The binder covers a mostly helical surface of its target, where exposed tryptophans and tyrosines lie among many lysines and arginines. The target is a group II intron maturase-specific domain-containing protein from Methanobrevibacter, possibly a single domain of it, and the binder is a nanobody.

Target sequence: MVMYADDFVIFDQSEKAINKVFDILEPYLTKRGLVLAEDKTRITHISEGFDFLGFNCRRYNDQVSRVKPSKNSIKRFVEKVKEICKSSNGSNIGVVINKLNPVIRGTANYWRHVVSKDIFSRMDSYLWWKVYKFLLRLHPNKSKTWIKNRYYPFYYDGKHYGNWIATDPKTGKILEKMAWTPIKRYIMIKHDFSPYDKDKEEYFENRRTTFCFYTR

Starting nanobody: QVKLEESGGGSVQAGGSLRLSCAASGHISDDYMMGWFRQVPGKEREGVARILANGMFIWYADSVRDRFTISQDNAKNTVYLQMNSLKLEDTAIYYCTLEIYDDDDFDFDYRVWGQGTQVTVSS

A model of the two together, with the target as the first chain:
Amino acid sequence: MVMYADDFVIFDQSEKAINKVFDILEPYLTKRGLVLAEDKTRITHISEGFDFLGFNCRRYNDQVSRVKPSKNSIKRFVEKVKEICKSSNGSNIGVVINKLNPVIRGTANYWRHVVSKDIFSRMDSYLWWKVYKFLLRLHPNKSKTWIKNRYYPFYYDGKHYGNWIATDPKTGKILEKMAWTPIKRYIMIKHDFSPYDKDKEEYFENRRTTFCFYTR
Amino acid sequence: QVKLEESGGGSVQAGGSLRLSCAASGHISDDYMMGWFRQVPGKEREGVARILANGMFIWYADSVRDRFTISQDNAKNTVYLQMNSLKLEDTAIYYCTLEIYDDDDFDFDYRVWGQGTQVTVSS
Repeated sequence: MVMYADDFVIFDQSEKAINKVFDILEPYLTKRGLVLAEDKTRITHISEGFDFLGFNCRRYNDQVSRVKPSKNSIKRFVEKVKEICKSSNGSNIGVVINKLNPVIRGTANYWRHVVSKDIFSRMDSYLWWKVYKFLLRLHPNKSKTWIKNRYYPFYYDGKHYGNWIATDPKTGKILEKMAWTPIKRYIMIKHDFSPYDKDKEEYFENRRTTFCFYTR
Repeated sequence: QVKLEESGGGSVQAGGSLRLSCAASGHISDDYMMGWFRQVPGKEREGVARILANGMFIWYADSVRDRFTISQDNAKNTVYLQMNSLKLEDTAIYYCTLEIYDDDDFDFDYRVWGQGTQVTVSS
């Protein structure tokens, strides 16, 4: 069982075993004044996946369990970026960079512990588009070439990046990339299995993990 | 309605070169990005190179920078990937992609994908 605040996750080999744990757990919680929310409590096979703490956990067709950022977690990040760019219309790029970089760092640091390489690349592409469109709105009478030359240096840190890094020309401050955050995976899953333990891979493939509840 | 047709894959010895091409039909927007992804079986696909606005904005993955060159023929809606100094680890299926972006309608799950072309590098 894995718990965080009032939310928890129970892993077992079958739905029947989960129901037995639930029968034990419910009287215990009741004695402490806690109640399971029926609309937020689910029993689900790991191949269908579940969301917990902003992550999606599931077993894929190659029989490997992976944890990735959830769709709702990605949607929240996208909406935050939209809000920052919209509220910053008419301001210089430095305002946008200063507001975006903490969100980028915070989100990347949260996601870096799971399978996140593809999503970092996709969010970096999205961020590039949003800032580029912001600059087009800021300078409606300037050519795209003028914008490129002003805000997108050809090199960064001695490497050729082909105008991929948005830069405030007044301060030299850059829009950070999620992909620059090193990925250090570990999974908050019950001790009886790990998707990264290859010498235990047959064990996980031969067992069914029935999984899912959380309160609230 | 956008269709992508790839060509130019094949087998080559390490240190050799290949040129991939990808022709897009049906798009006329200035705000699109074309690029190349690759996938080794059993792994997630990864970005290789991207190009926007007729070569004004170009990106390369670190693993291919200085060896691969992406270019675009504006008149033919075609992108090319020149792959030089090929290594064994460049062996993969290479997919052409196209993304169309709008401020109000960005869809992270929307990409047009080609059928893929095999590149095999041998020693």

Numbering is sequential along each chain and follows no antibody scheme. Every structure and every shift in binding here comes from computation, with no measurement to confirm it. Each design is built on and compared with the best so far, called the reference.

Q: What does D109S, in the binder's CDR3, do?

A: The ranking hardly moves, so the edit is not kept. Asp109 only grazes the target's Arg122, and serine makes no lasting contact, which suggests that this charge contributes little.

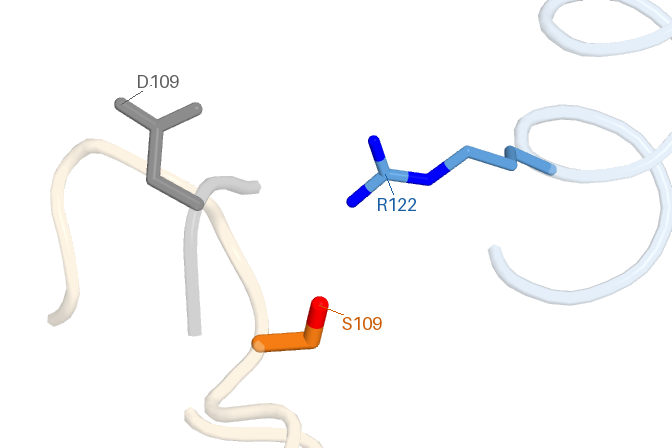
D109S near target Arg122, with the old binder overlaid on the new pose, the old side chain gray, the new one orange and the target blue. Each close-up shows one of several predicted models, with close polar atoms joined by dashes; the description keeps to bonds found in a majority of the models.

Q: How does R50N, in CDR2, fare?

A: It ranks level with the reference, which stays. Arg50's hydrogen bond to target Ser121 disappears, and asparagine finds no steady partner. New packing elsewhere, including binder Met33 against target Trp164, may compensate.

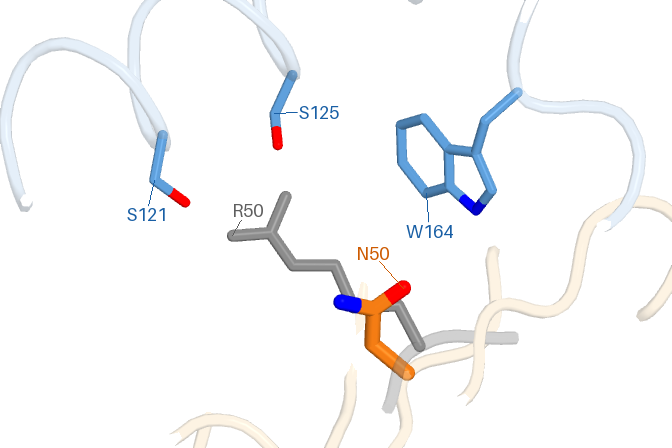
R50N with target Ser121, Ser125 and Trp164.

Q: What follows from D30Y in CDR1?

A: Predicted binding is about the same, and the edit is dropped. Neither aspartate nor tyrosine holds a contact here, so the added ring apparently has nothing to rest on.

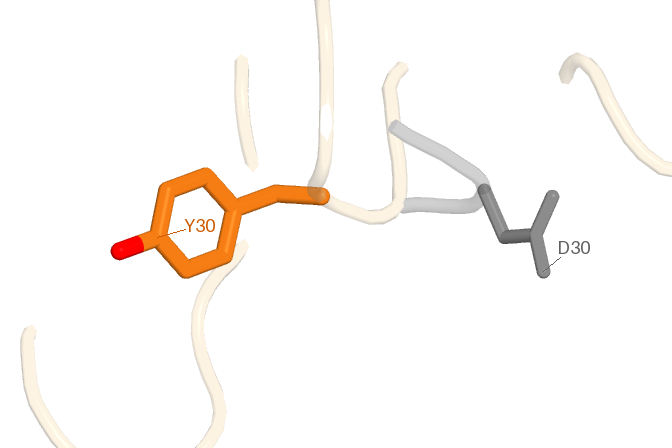
D30Y, with the old binder overlaid on the new pose and no target residue close enough to draw.

Q: What about Y101L in CDR3?

A: The calculation shows no clear preference, and Tyr101 stays. Leucine lies against target Trp129 as tyrosine does, so an aliphatic side chain seems adequate for this contact.

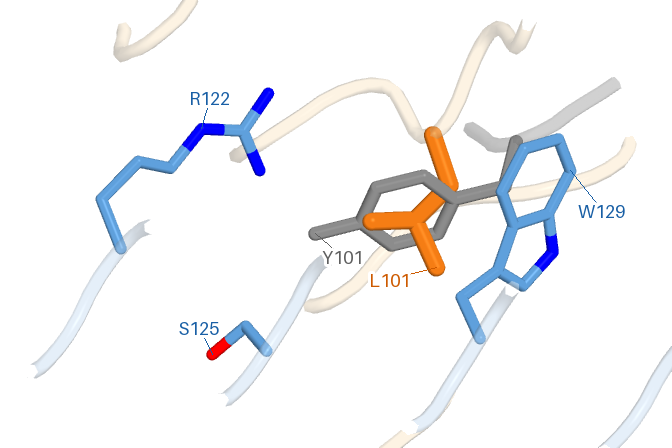
Y101L with target Arg122, Ser125 and Trp129.

Q: What happens with D31E and M33F in CDR1, plus D109H and R111I in CDR3?

A: The design ranks about the same and is set aside. Glu31 preserves the salt bridge to target Lys133. Phe33 reaches the target's Trp128, Trp129 and Trp164, and Ile111 replaces a like charge beside target Arg122 with packing. Binder Phe106 loses target Tyr126, but the contacts do not fully explain the lack of gain.

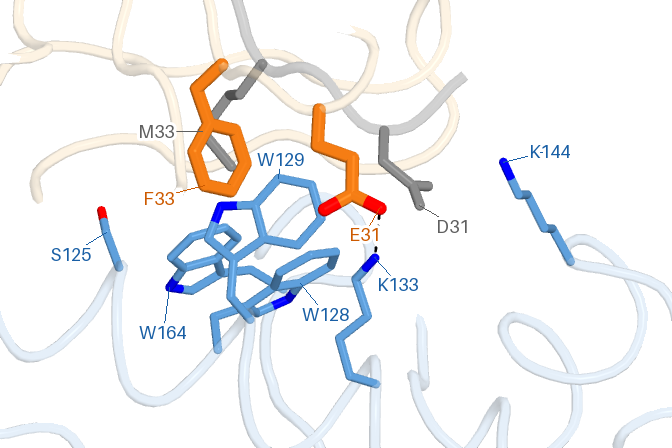
D31E and M33F with target Trp128, Trp129, Lys133 and Trp164.

Q: What does M56D, in CDR2, do?

A: The modelled interface improves, and this becomes the reference. Met56 rests against target Lys144, whereas Asp56 makes a backbone hydrogen bond to target Lys148. An acid plausibly suits these lysines. The pose also shifts, bringing binder Glu99 and Tyr101 onto target Ser125, so the benefit may be partly indirect.

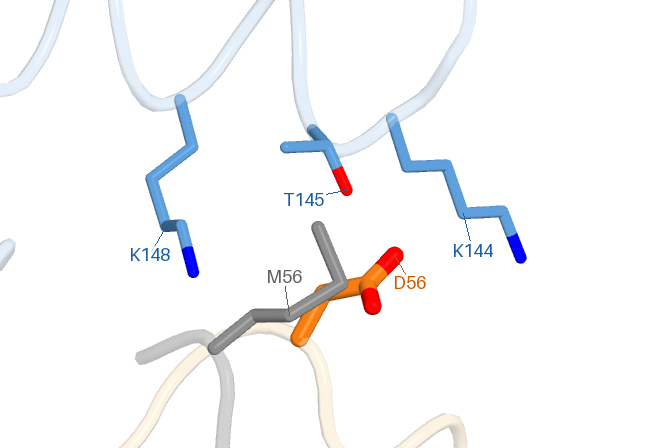
M56D with target Lys144, Thr145 and Lys148.

Q: How does F57Q in CDR2 fare with F106Y and R111L in CDR3?

A: The design ranks higher, and all three edits carry forward. Gln57 keeps target Trp128 and reaches Trp164, giving up phenylalanine's other contacts. Tyr106 holds the target's Val78 and Tyr126, while Leu111 settles against target Arg122. In the shifted pose, binder Phe37 also meets that arginine. Removing a positive charge beside it may help, though no edit is tested alone.

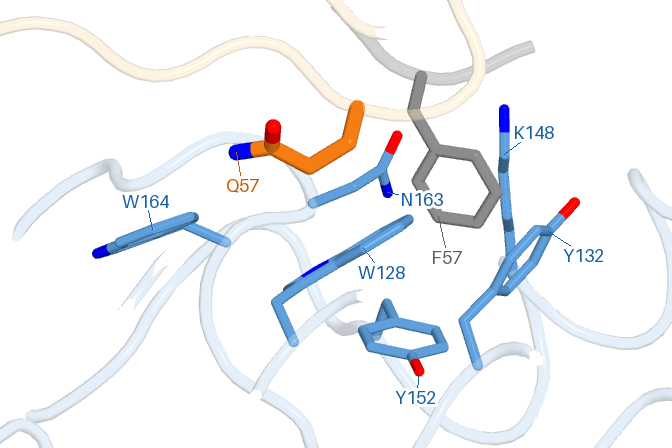
F57Q with target Trp128, Tyr132, Lys148 and Trp164.

Q: What comes of D56K and Q57Y in CDR2, with Y101M and L111M in CDR3?

A: Predicted binding is essentially unchanged, and the reference stands. Lys56 forfeits aspartate's salt bridges to the target's Lys144 and Lys148, while Tyr57 adds packing and a hydrogen bond at target Ser125. Both methionines retain some packing. Gains and losses may cancel.

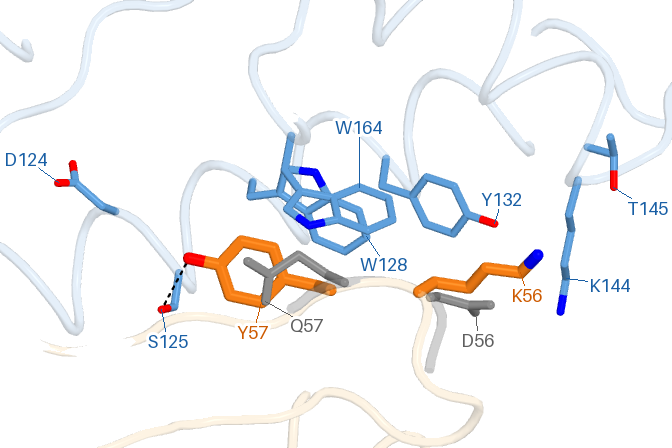
D56K and Q57Y with target Ser125, Trp128, Lys144 and Trp164.

Q: What does D103A, in CDR3, do?

A: It is predicted to weaken binding greatly and is discarded. Alanine keeps the backbone hydrogen bond to target Lys130 but loses aspartate's salt bridges to Lys130 and Arg137. Since nothing else is edited, this is good evidence that these basic target residues favor an acidic partner.

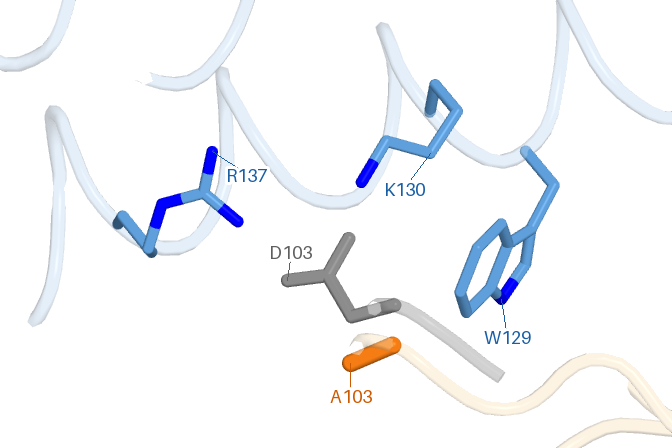
D103A with target Trp129, Lys130 and Arg137.

Q: What about D31E in CDR1, with D104T and Y106R in CDR3?

A: The design ranks far lower and is not kept. Glu31 still pairs with target Lys133, but Thr104 loses the salt bridge to target Lys86 and the backbone hydrogen bond to Lys82. Arg106 abandons the target's Val78 and Tyr126, and the pose shifts. The CDR3 edits are the likelier cause, since they remove packing and make the loop more positive beside lysines.

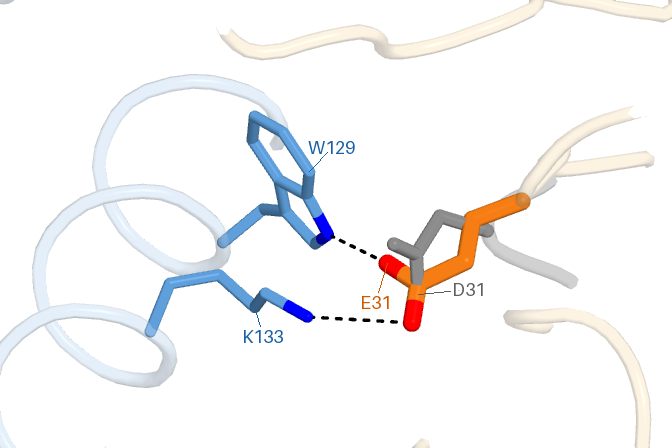
D31E with target Trp129 and Lys133.

Q: What happens with D56L and Q57Y in CDR2, plus D104E and Y110G in CDR3?

A: The calculation favors this design, which becomes the reference. Leu56 trades salt bridges for packing against the target's Trp128, Tyr132, Lys144 and Lys148, and lysine's long carbon chain can suit such a nonpolar neighbor. Tyr57 adds a hydrogen bond to target Ser125 while retaining Trp128 and Trp164. Glu104 keeps the backbone bond to target Lys82 but loses the Lys86 salt bridge, and position 110 has no stable contact either way. Tyr57 brings no net gain in the earlier design with Lys56, so its pairing with leucine may matter.

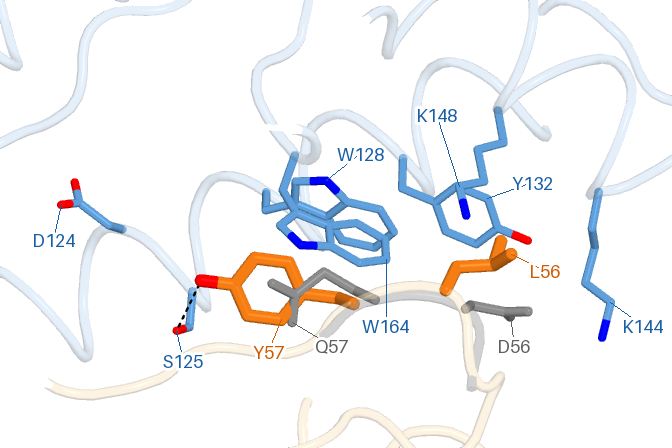
D56L and Q57Y with target Ser125, Trp128, Tyr132, Lys144, Lys148 and Trp164.

Q: How does R50E in CDR2 fare with Y106L and F108D in CDR3?

A: The modelled interface deteriorates sharply, so the reference stays. Phe108 nestles among the target's Ile74, Ile119, Arg122 and Met123, whereas Asp108 holds none of them, and the pose moves. Glu50 retains only the hydrogen bond to target Ser125, and Leu106 preserves tyrosine's packing partners. Offering a charge to a largely nonpolar patch is probably the main cost.

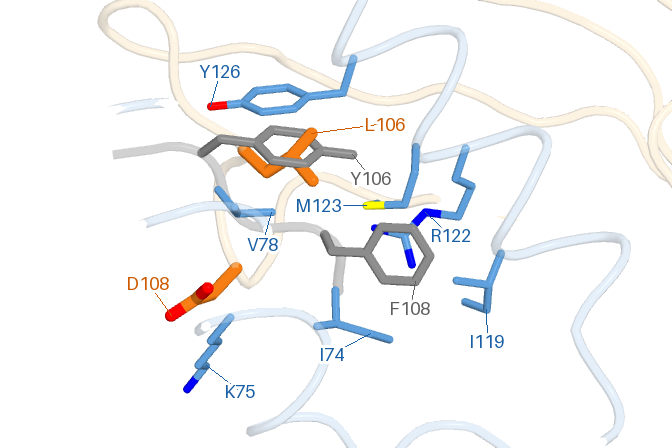
Y106L and F108D with target Ile74, Val78, Ile119, Arg122, Met123 and Tyr126.

Q: What comes of D31V in CDR1, L52W in CDR2, and Y101I and L111Y in CDR3?

A: The set is strongly disfavored by the calculation and is dropped. Val31 loses the salt bridge to target Lys133 and the hydrogen bond to Trp129, and Ile101 loses target Tyr126. Trp52 meets the same tryptophans as leucine, while Tyr111 gains a hydrogen bond to target Arg122. Binder Arg50 and Tyr57 both stop bonding to target Ser125, so the damage may be spread over several sites.

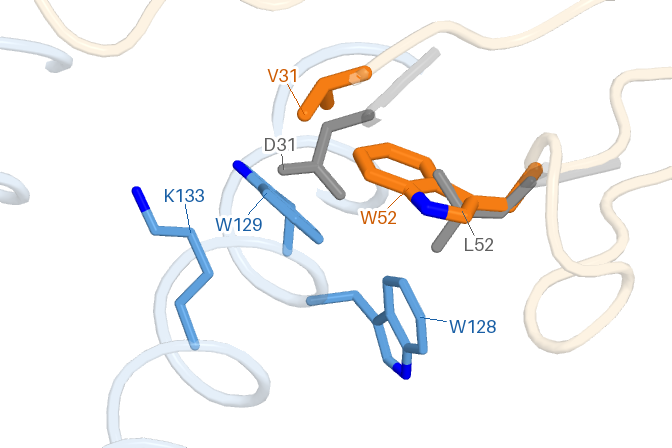
L52W and D31V with target Trp128, Trp129 and Lys133.

Q: What about R50G and Y57T in CDR2, with Y101N and D103S in CDR3?

A: This design ranks far below the reference and is discarded. The pose shifts, Gly50 and Ser103 make no lasting contacts, and Asn101 loses target Tyr126. Thr57 leaves target Ser125 and bonds to the backbone of target residues Gly162 to Trp164. Losing Asp103's salt bridges could explain much of the fall, as D103A suggests.

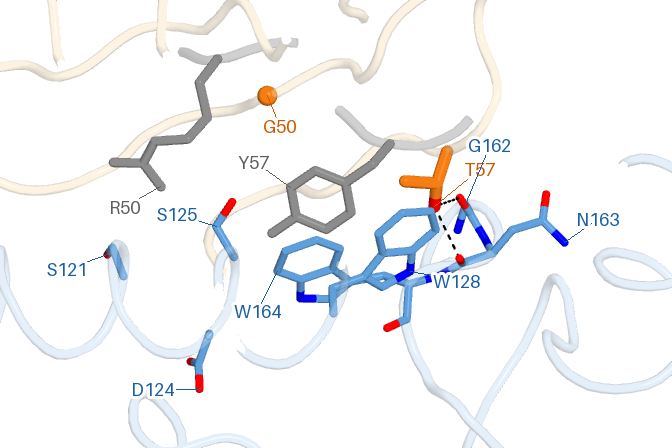
Y57T and R50G with target Ser121, Ser125, Trp128, Gly162, Asn163 and Trp164.

Q: What does F108W, in CDR3, do?

A: The ranking holds steady, and Phe108 stays. Tryptophan contacts the same target residues, Ile74, Ile119, Arg122 and Met123, and keeps the backbone hydrogen bond to Arg122. The patch seems to accept a larger ring without rewarding it.

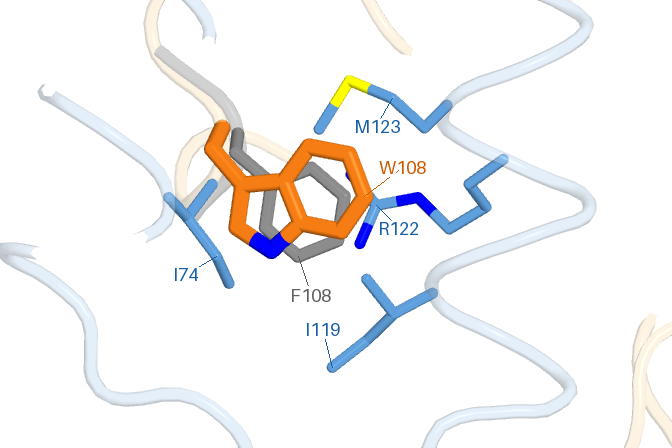
F108W with target Ile74, Ile119, Arg122 and Met123.

Q: What follows from D31Y in CDR1, W59I in CDR2, and Y101W and Y106V in CDR3?

A: Binding is predicted to weaken markedly, and the edits are not kept. Tyr31 leans on target Lys133 but cannot form a salt bridge, and Ile59 only brushes target Ser121, where tryptophan packs. Trp101 and Val106 retain their predecessors' partners, but binder Tyr57 loses its hydrogen bond to target Ser125. The lost polar contacts are a plausible cause, though none is isolated.

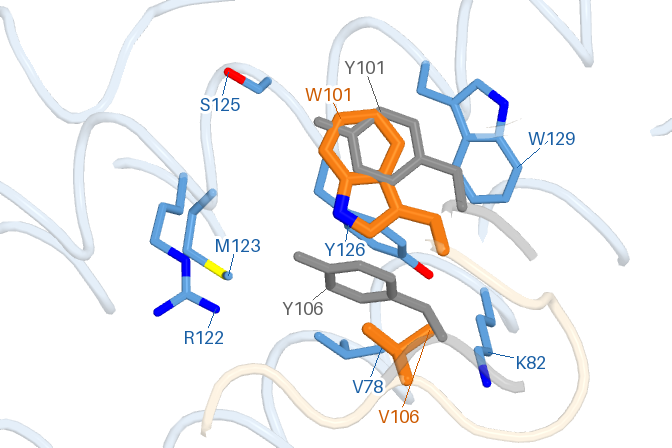
Y101W and Y106V with target Val78, Ser125, Tyr126 and Trp129.

The best design overall is the one made by D56L, Q57Y, D104E and Y110G. It ranks far higher than the start, from which it differs by M56L, F57Y, D104E, F106Y, Y110G and R111L, and its interface is predicted with confidence.

Final nanobody: QVKLEESGGGSVQAGGSLRLSCAASGHISDDYMMGWFRQVPGKEREGVARILANGLYIWYADSVRDRFTISQDNAKNTVYLQMNSLKLEDTAIYYCTLEIYDDEDYDFDGLVWGQGTQVTVSS

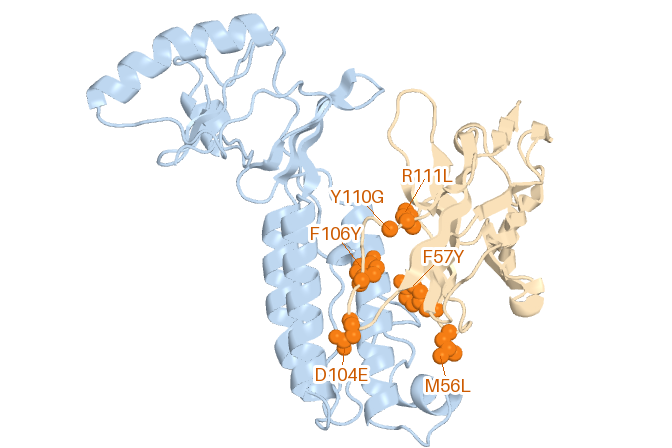
The final complex, with the target pale blue, the binder pale orange and the side chains that differ from the start as orange spheres.

The predictions favor a binder that covers this target's nonpolar patches and pairs acids with nearby basic residues. The clearest case is binder Asp103, facing target Lys130 and Arg137. An acid at binder position 31, facing target Lys133, also appears useful, although that evidence comes from combined edits.

For packing, they favor an aromatic ring at binder position 108 against the target's Ile74, Ile119 and Met123, and hydrophobic side chains at 101 and 106 over the target's Trp129, Tyr126 and Val78. Binder Leu56 and Tyr57 around target Trp128, and an uncharged residue at 111, belong to favored combinations.

The changes to avoid are removing the acid at binder position 103 and, less certainly, removing the one at 31 or placing a charge at 106 or 108. Extra bulk alone, at 30 or 108, brings no predicted gain.